# A helical minibinder against a PB1 domain protein

The target is a PB1 domain-containing protein from the plant order Lamiales, possibly shown here as a single domain: MERHNSNLNNGNKVKLLCSYGGKILSRPTDHQLTYVGGDTKILAVDRTVKFSEIAAKLNSLCNRNDSSEISLKYQLPGEDLDALVSLIDDDDVEHMMVEYERMQRISTKPTRLRIFIFDISGPPLRR

The starting binder is a 70-residue miniprotein: SLEVFEEFIKYFGSESYFEILVSYMEDYYGEASYELMESFIKYYKENSNGKYDFDEFEEIFEEFVEKLNQ

Predicted structure:
Amino acid sequence: MERHNSNLNNGNKVKLLCSYGGKILSRPTDHQLTYVGGDTKILAVDRTVKFSEIAAKLNSLCNRNDSSEISLKYQLPGEDLDALVSLIDDDDVEHMMVEYERMQRISTKPTRLRIFIFDISGPPLRR
Amino acid sequence: SLEVFEEFIKYFGSESYFEILVSYMEDYYGEASYELMESFIKYYKENSNGKYDFDEFEEIFEEFVEKLNQ
Repeated sequence: MERHNSNLNNGNKVKLLCSYGGKILSRPTDHQLTYVGGDTKILAVDRTVKFSEIAAKLNSLCNRNDSSEISLKYQLPGEDLDALVSLIDDDDVEHMMVEYERMQRISTKPTRLRIFIFDISGPPLRR
Repeated sequence: SLEVFEEFIKYFGSESYFEILVSYMEDYYGEASYELMESFIKYYKENSNGKYDFDEFEEIFEEFVEKLNQ
């Protein structure tokens, strides 16, 4: 059976690459940071999505029975894995979307946001 | 064919990378035809180092795109 996904006619949709279960490690040959292992999934959200909806969708993606708290960070295109930016509220989501749209305007190829989902070991850093 | 797609999903351990591939093909070519998908999956088999993680997937996908543009 053929599935038509041609109904994405809303210009507000944003595709997120969501990585979890892996580790950030230095590559032995050149010490570049890489994300090793885990899994990566794609998620489409409205441009106007709120933090609570993203967090709920990402928790569902991870399917971790005992994971009650997660830490979300995103990577801006061109930035290294040591410069990930925290996502903890609606202001952070809006800033992420603004930066994504800016990069979409200046890039010669398709760009994507990559979100990393980490297990939390302490309280969220909110300020 | 179907067997090529099933093997690809098996190596990655989930359908998630197949969904990512569909999205990438739509972004770069406007469609994710079965011929284009199968060509990439065969290319992946020939060029993989056996990691089957996102970094390898993205590297091989960019190589595939460059090859097609020649």

The site on the target combines strand residues, including Lys15, Leu17, Asp39 to Ile42 and Arg114, with the loop residues Pro110 and Arg112. Hydrophobic surface thus lies among several positive charges, and the binder meets it with helices 2 and 4.

All structures and binding changes here are computed predictions, and none is measured. Each mutant carries one substitution and is compared with the baseline, the best design up to that point.

## Helix 2 across the strands and loop

In the Tyr28Ile mutant, predicted recognition of the target is poorer than in the starting design. Both side chains rest against the target's Pro110, but binder Ser23 loses a backbone hydrogen bond to the target's Arg112. A flat aromatic ring often pairs well with proline, and branched isoleucine may be a poorer fit. Tyr28 stays.

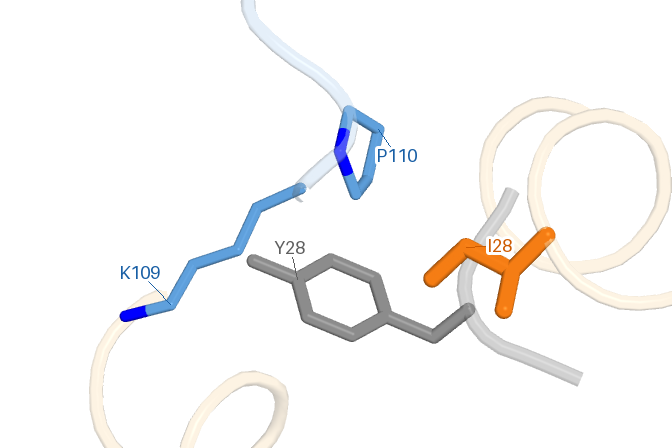
Tyr28Ile beside the target's Lys109 and Pro110, with the old side chain gray, the new one orange and target residues blue. Each close-up shows one of several predicted models, with close polar atoms joined by dashes; some don't hold up in repeat predictions, and the text doesn't count them.

Ile20Val is a predicted setback. Isoleucine lies against the target's Leu17 and Thr40. Valine keeps Leu17 but trades Thr40 for Lys41 and Ile42, while binder Ser23 also meets Ile42. Despite these new contacts, a side chain one carbon smaller probably fills the hydrophobic patch less well. Ile20 is retained.

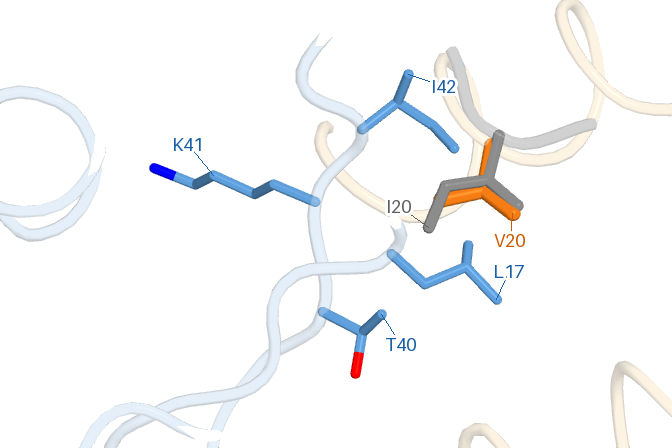
Ile20Val with the target's Leu17, Thr40, Lys41 and Ile42.

After Tyr24Trp, modelled binding moves upward. Either ring contacts the target's Leu17 and Arg112, but the surrounding polar network changes. Binder Glu58 and Glu62 gain salt bridges to Arg112, while Ser23 loses its hydrogen bonds to that arginine and Ser14 loses one to the target's Asp39. The new ring may help settle Arg112 against the acids of helix 4. This mutant becomes the baseline.

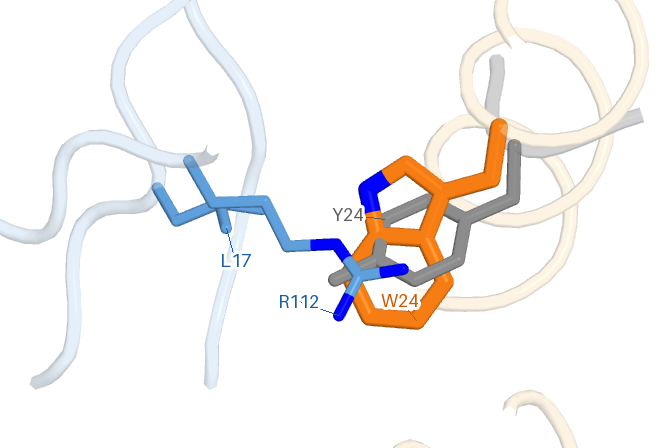
Tyr24Trp with the target's Leu17 and Arg112.

## Around the target's Arg112

With Glu62Asp, the predicted affinity for the target rises. Glutamate forms salt bridges with the target's Lys109 and Arg112, whereas aspartate pairs with Arg112 alone. Binder Tyr28 gains a hydrogen bond to Arg112, and Asp55 gains one to the backbone of the target's Tyr35. The shorter, less flexible acid may hold the arginine in a better position. Asp62 joins Trp24 in the baseline.

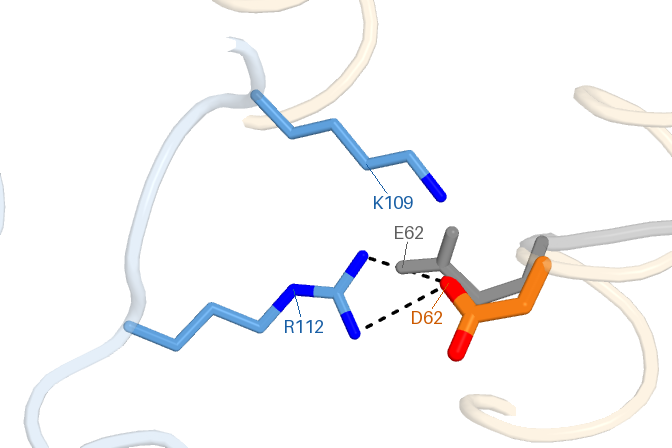
Glu62Asp with the target's Lys109 and Arg112.

The Tyr28Asp mutant is expected to recognize the target less well than the baseline. Tyrosine covers the target's Pro110 and bonds to Arg112, but aspartate only grazes Pro110 and His4. The binder repositions, and its Asp27 leaves Pro110, although Ser16 gains a hydrogen bond to the target's Asp39. Like isoleucine, aspartate lacks the ring and reach that this position seems to need, so it is dropped.

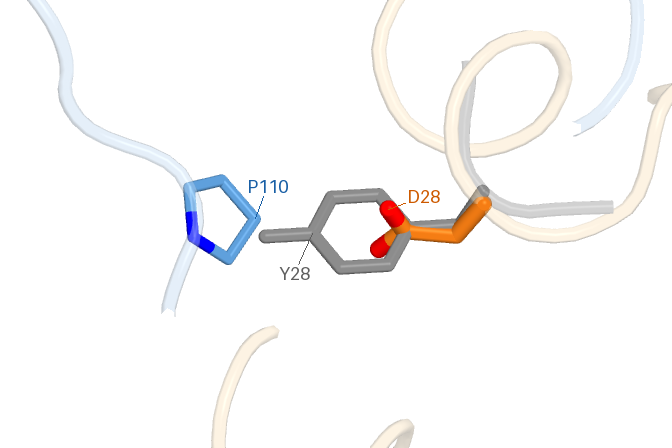
Tyr28Asp near the target's Pro110, with the old binder laid onto the new pose.

Tyr29Phe is a neutral change in the prediction. Neither ring makes lasting contact with the target, so removing the hydroxyl apparently costs the interface nothing. The baseline keeps Tyr29.

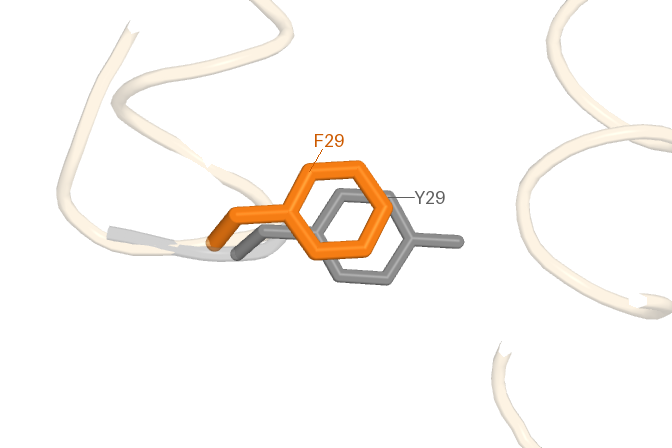
Tyr29Phe, with no target residue close enough to draw.

## The strand face and its neighbors

Following Ser16Leu, computed binding moves downward. Serine sits against the target's Lys41, and leucine touches Asp39 as well. A bulky nonpolar group beside two charged residues may hinder their hydration while offering no hydrogen bond in return. Ser16 remains.

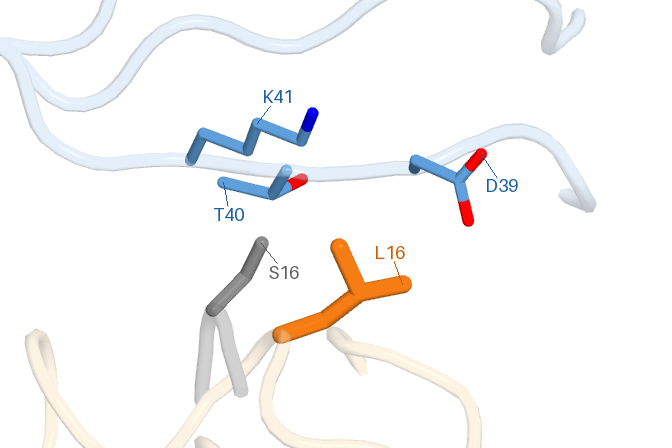
Ser16Leu with the target's Asp39, Thr40 and Lys41.

With Phe61Leu, predicted affinity falls sharply. Phenylalanine only brushes the target's Arg112, and leucine has no persistent contact. The binder nevertheless settles differently: Trp24 leaves the target's Leu17, and Tyr28 and Asp55 lose their hydrogen bonds to Arg112 and Tyr35. New bonds from binder Ser14, Ser16 and Ser23 do not compensate. Phe61 is kept, and probably serves to brace the residues that do make contact.

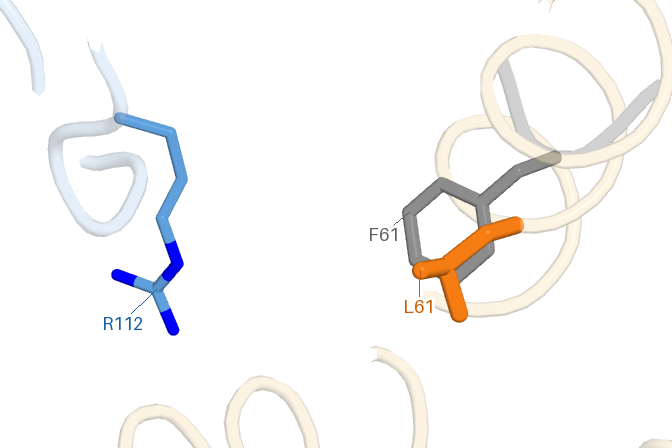
Phe61Leu with the target's Arg112.

In the Trp24Phe mutant, modelled recognition is about equal to that of the baseline. Phenylalanine preserves the contacts with the target's Leu17 and Arg112, and binder Glu58 now also leans against Arg112. Ring size is therefore unlikely to explain tryptophan's earlier advantage. The absence of tyrosine's hydroxyl may matter more, though phenylalanine and tyrosine are not compared directly. Trp24 stays.

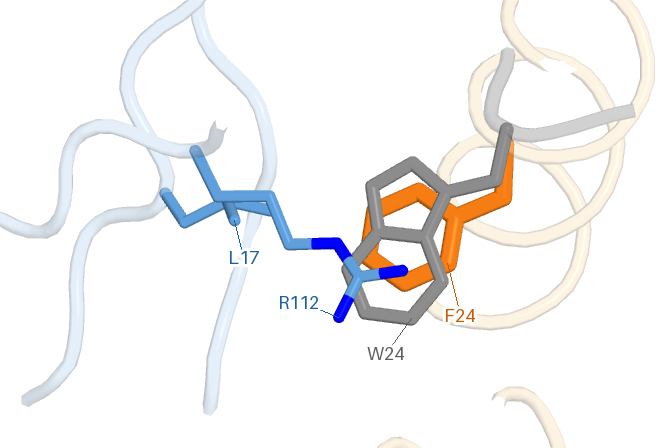
Trp24Phe with the target's Leu17 and Arg112.

## Helix 1 and the hydrophobic patch

Glu3Tyr amounts to a neutral change in predicted binding. Neither residue at this helix 1 position engages the target steadily, which plausibly explains why an aromatic ring can replace a charge. The substitution is not carried forward.

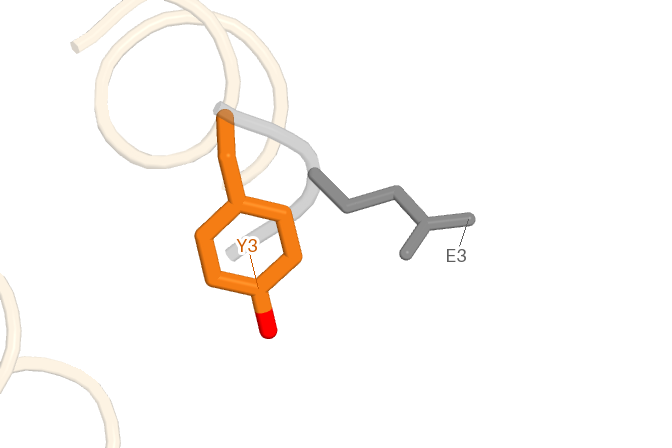
Glu3Tyr, with no target residue within drawing range.

After Phe54Val, modelled binding moves steeply downward. The helix 4 phenylalanine spans the target's Leu17, Thr40 and Arg114, while valine reaches only Arg114. The binder shifts and its Ile20 loses the target's Ile42, although Ser14 and Ser16 gain hydrogen bonds to Asp39. These polar contacts appear to be a poor exchange for a large ring covering the hydrophobic patch. Phe54 is retained.

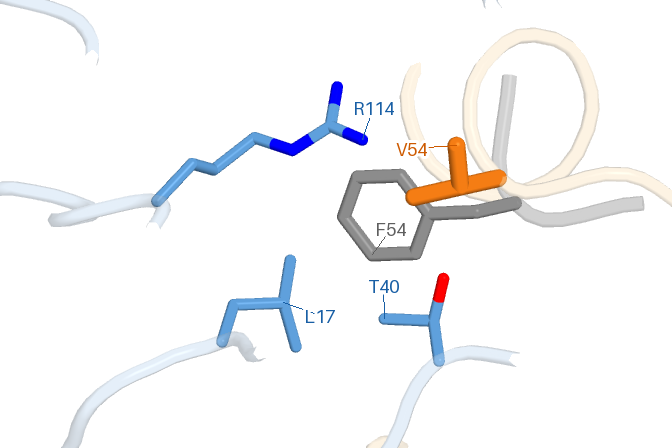
Phe54Val with the target's Leu17, Thr40 and Arg114.

## The rim beside the target's Ile42

With Glu19Arg, predicted affinity stays about where it was. Both residues merely skim the target's Ile42, and binder Asp55 loses its hydrogen bond to the Tyr35 backbone. Charge seems to matter little at this edge of helix 2, and the baseline is unchanged.

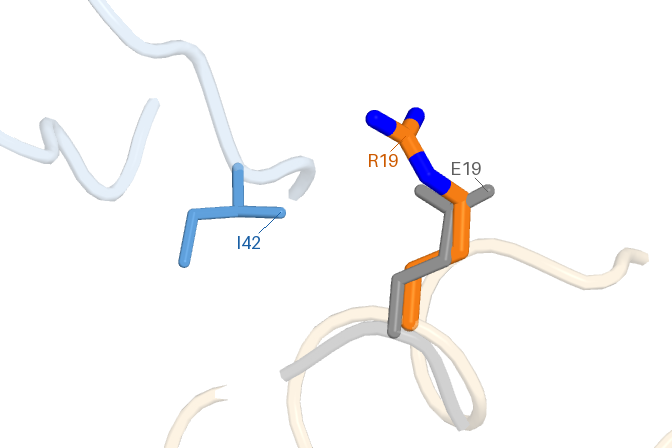
Glu19Arg with the target's Ile42.

The Glu19Tyr mutant is predicted to recognize the target about as well as the baseline. The ring likewise makes only glancing contact with the target's Ile42, though the binder moves and its Ser16 gains a hydrogen bond to Asp39. Acid, base and aromatic all fare alike, suggesting a peripheral position. Glu19 stays.

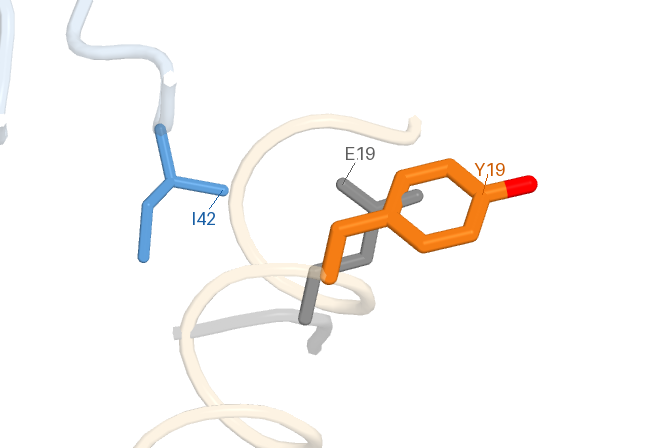
Glu19Tyr with the target's Ile42.

## Charged contacts and the scaffold

Asp62Lys is a large predicted setback. Aspartate's salt bridge with the target's Arg112 disappears, and lysine finds no stable partner. In the altered pose, binder Ser23 and Asp27 take up Arg112, but Ile20, Ser23 and Trp24 lose Ile42, Lys15 and Leu17, respectively. Repulsion between lysine and arginine is a likely cause, consistent with both acids forming a bridge here. Asp62 is kept.

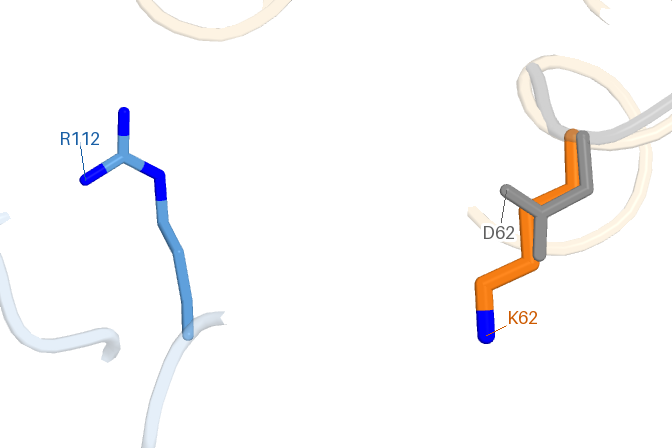
Asp62Lys with the target's Arg112.

After Phe8Leu, computed binding moves neither up nor down to any clear degree. This helix 1 position has no regular contact with the target in either form, and the smaller hydrophobic residue seems to be tolerated. The baseline keeps Phe8.

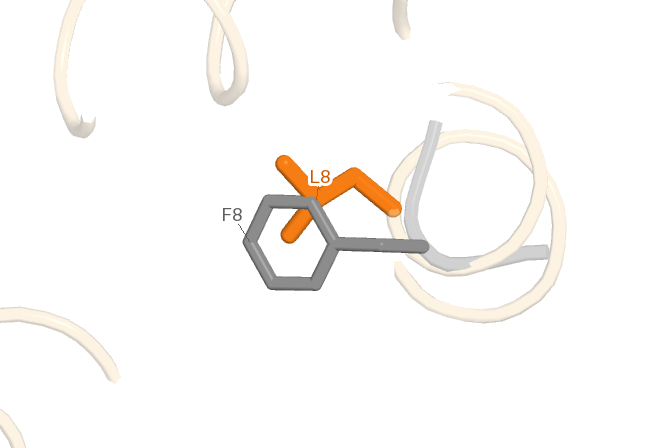
Phe8Leu, with no target residue near enough to show.

With Asp27Leu, the expected affinity falls. Leucine still lies against the target's Pro110 but cannot form aspartate's salt bridge with Lys15. Binder Ser23 also loses its hydrogen bond to Lys15, Ile20 leaves Ile42, and Asp55 releases the Tyr35 backbone. The acid probably helps anchor helix 2 through the lysine, and Asp27 is retained.

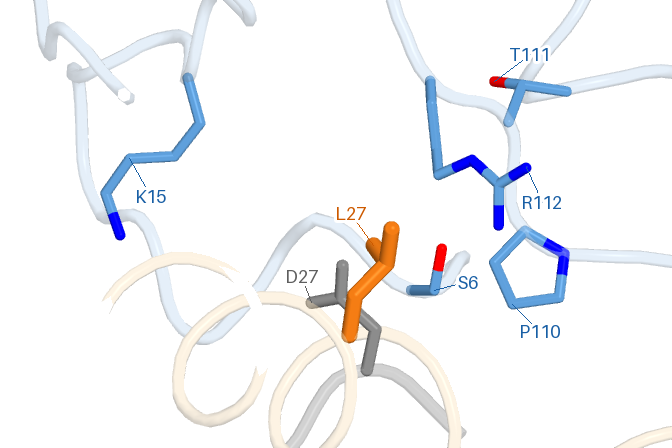
Asp27Leu with the target's Ser6, Lys15, Pro110, Thr111 and Arg112.

## What the target wants from a binder

The best design carries Tyr24Trp and Glu62Asp. It has a confidently modelled interface and is predicted to bind far better than the starting design.

Its sequence is: SLEVFEEFIKYFGSESYFEILVSWMEDYYGEASYELMESFIKYYKENSNGKYDFDEFEEIFDEFVEKLNQ

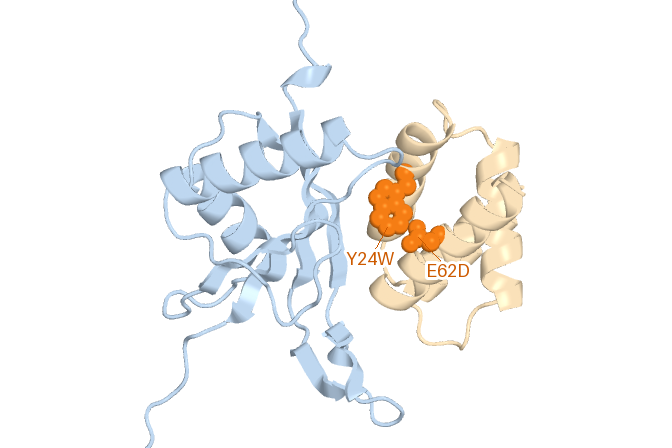
The final complex, with the target pale blue, the binder pale orange and the side chains that differ from the start as orange spheres.

The predictions favor a hydrophobic center on the target's Leu17, supplied by binder Ile20, Phe54 and either tryptophan or phenylalanine at position 24. They also favor Tyr28, which covers the target's Pro110 and bonds to Arg112, and Phe61, apparently as a support.

Around this center, the models pair binder acids with the target's positive charges: Asp27 with Lys15, Asp55 with Arg114, and Glu58 and Asp62 with Arg112. Aspartate is preferred to glutamate at position 62, while the roles of Asp55 and Glu58 rest on contacts alone, since neither is substituted.

The predictions argue most strongly against shrinking Phe54 or Phe61, or placing a positive charge at position 62. They also disfavor shortening Ile20, removing the ring at 28, and putting leucine in place of Ser16 or Asp27. Binder positions 3, 8, 19 and 29 tolerate the substitutions tried, with no predicted gain.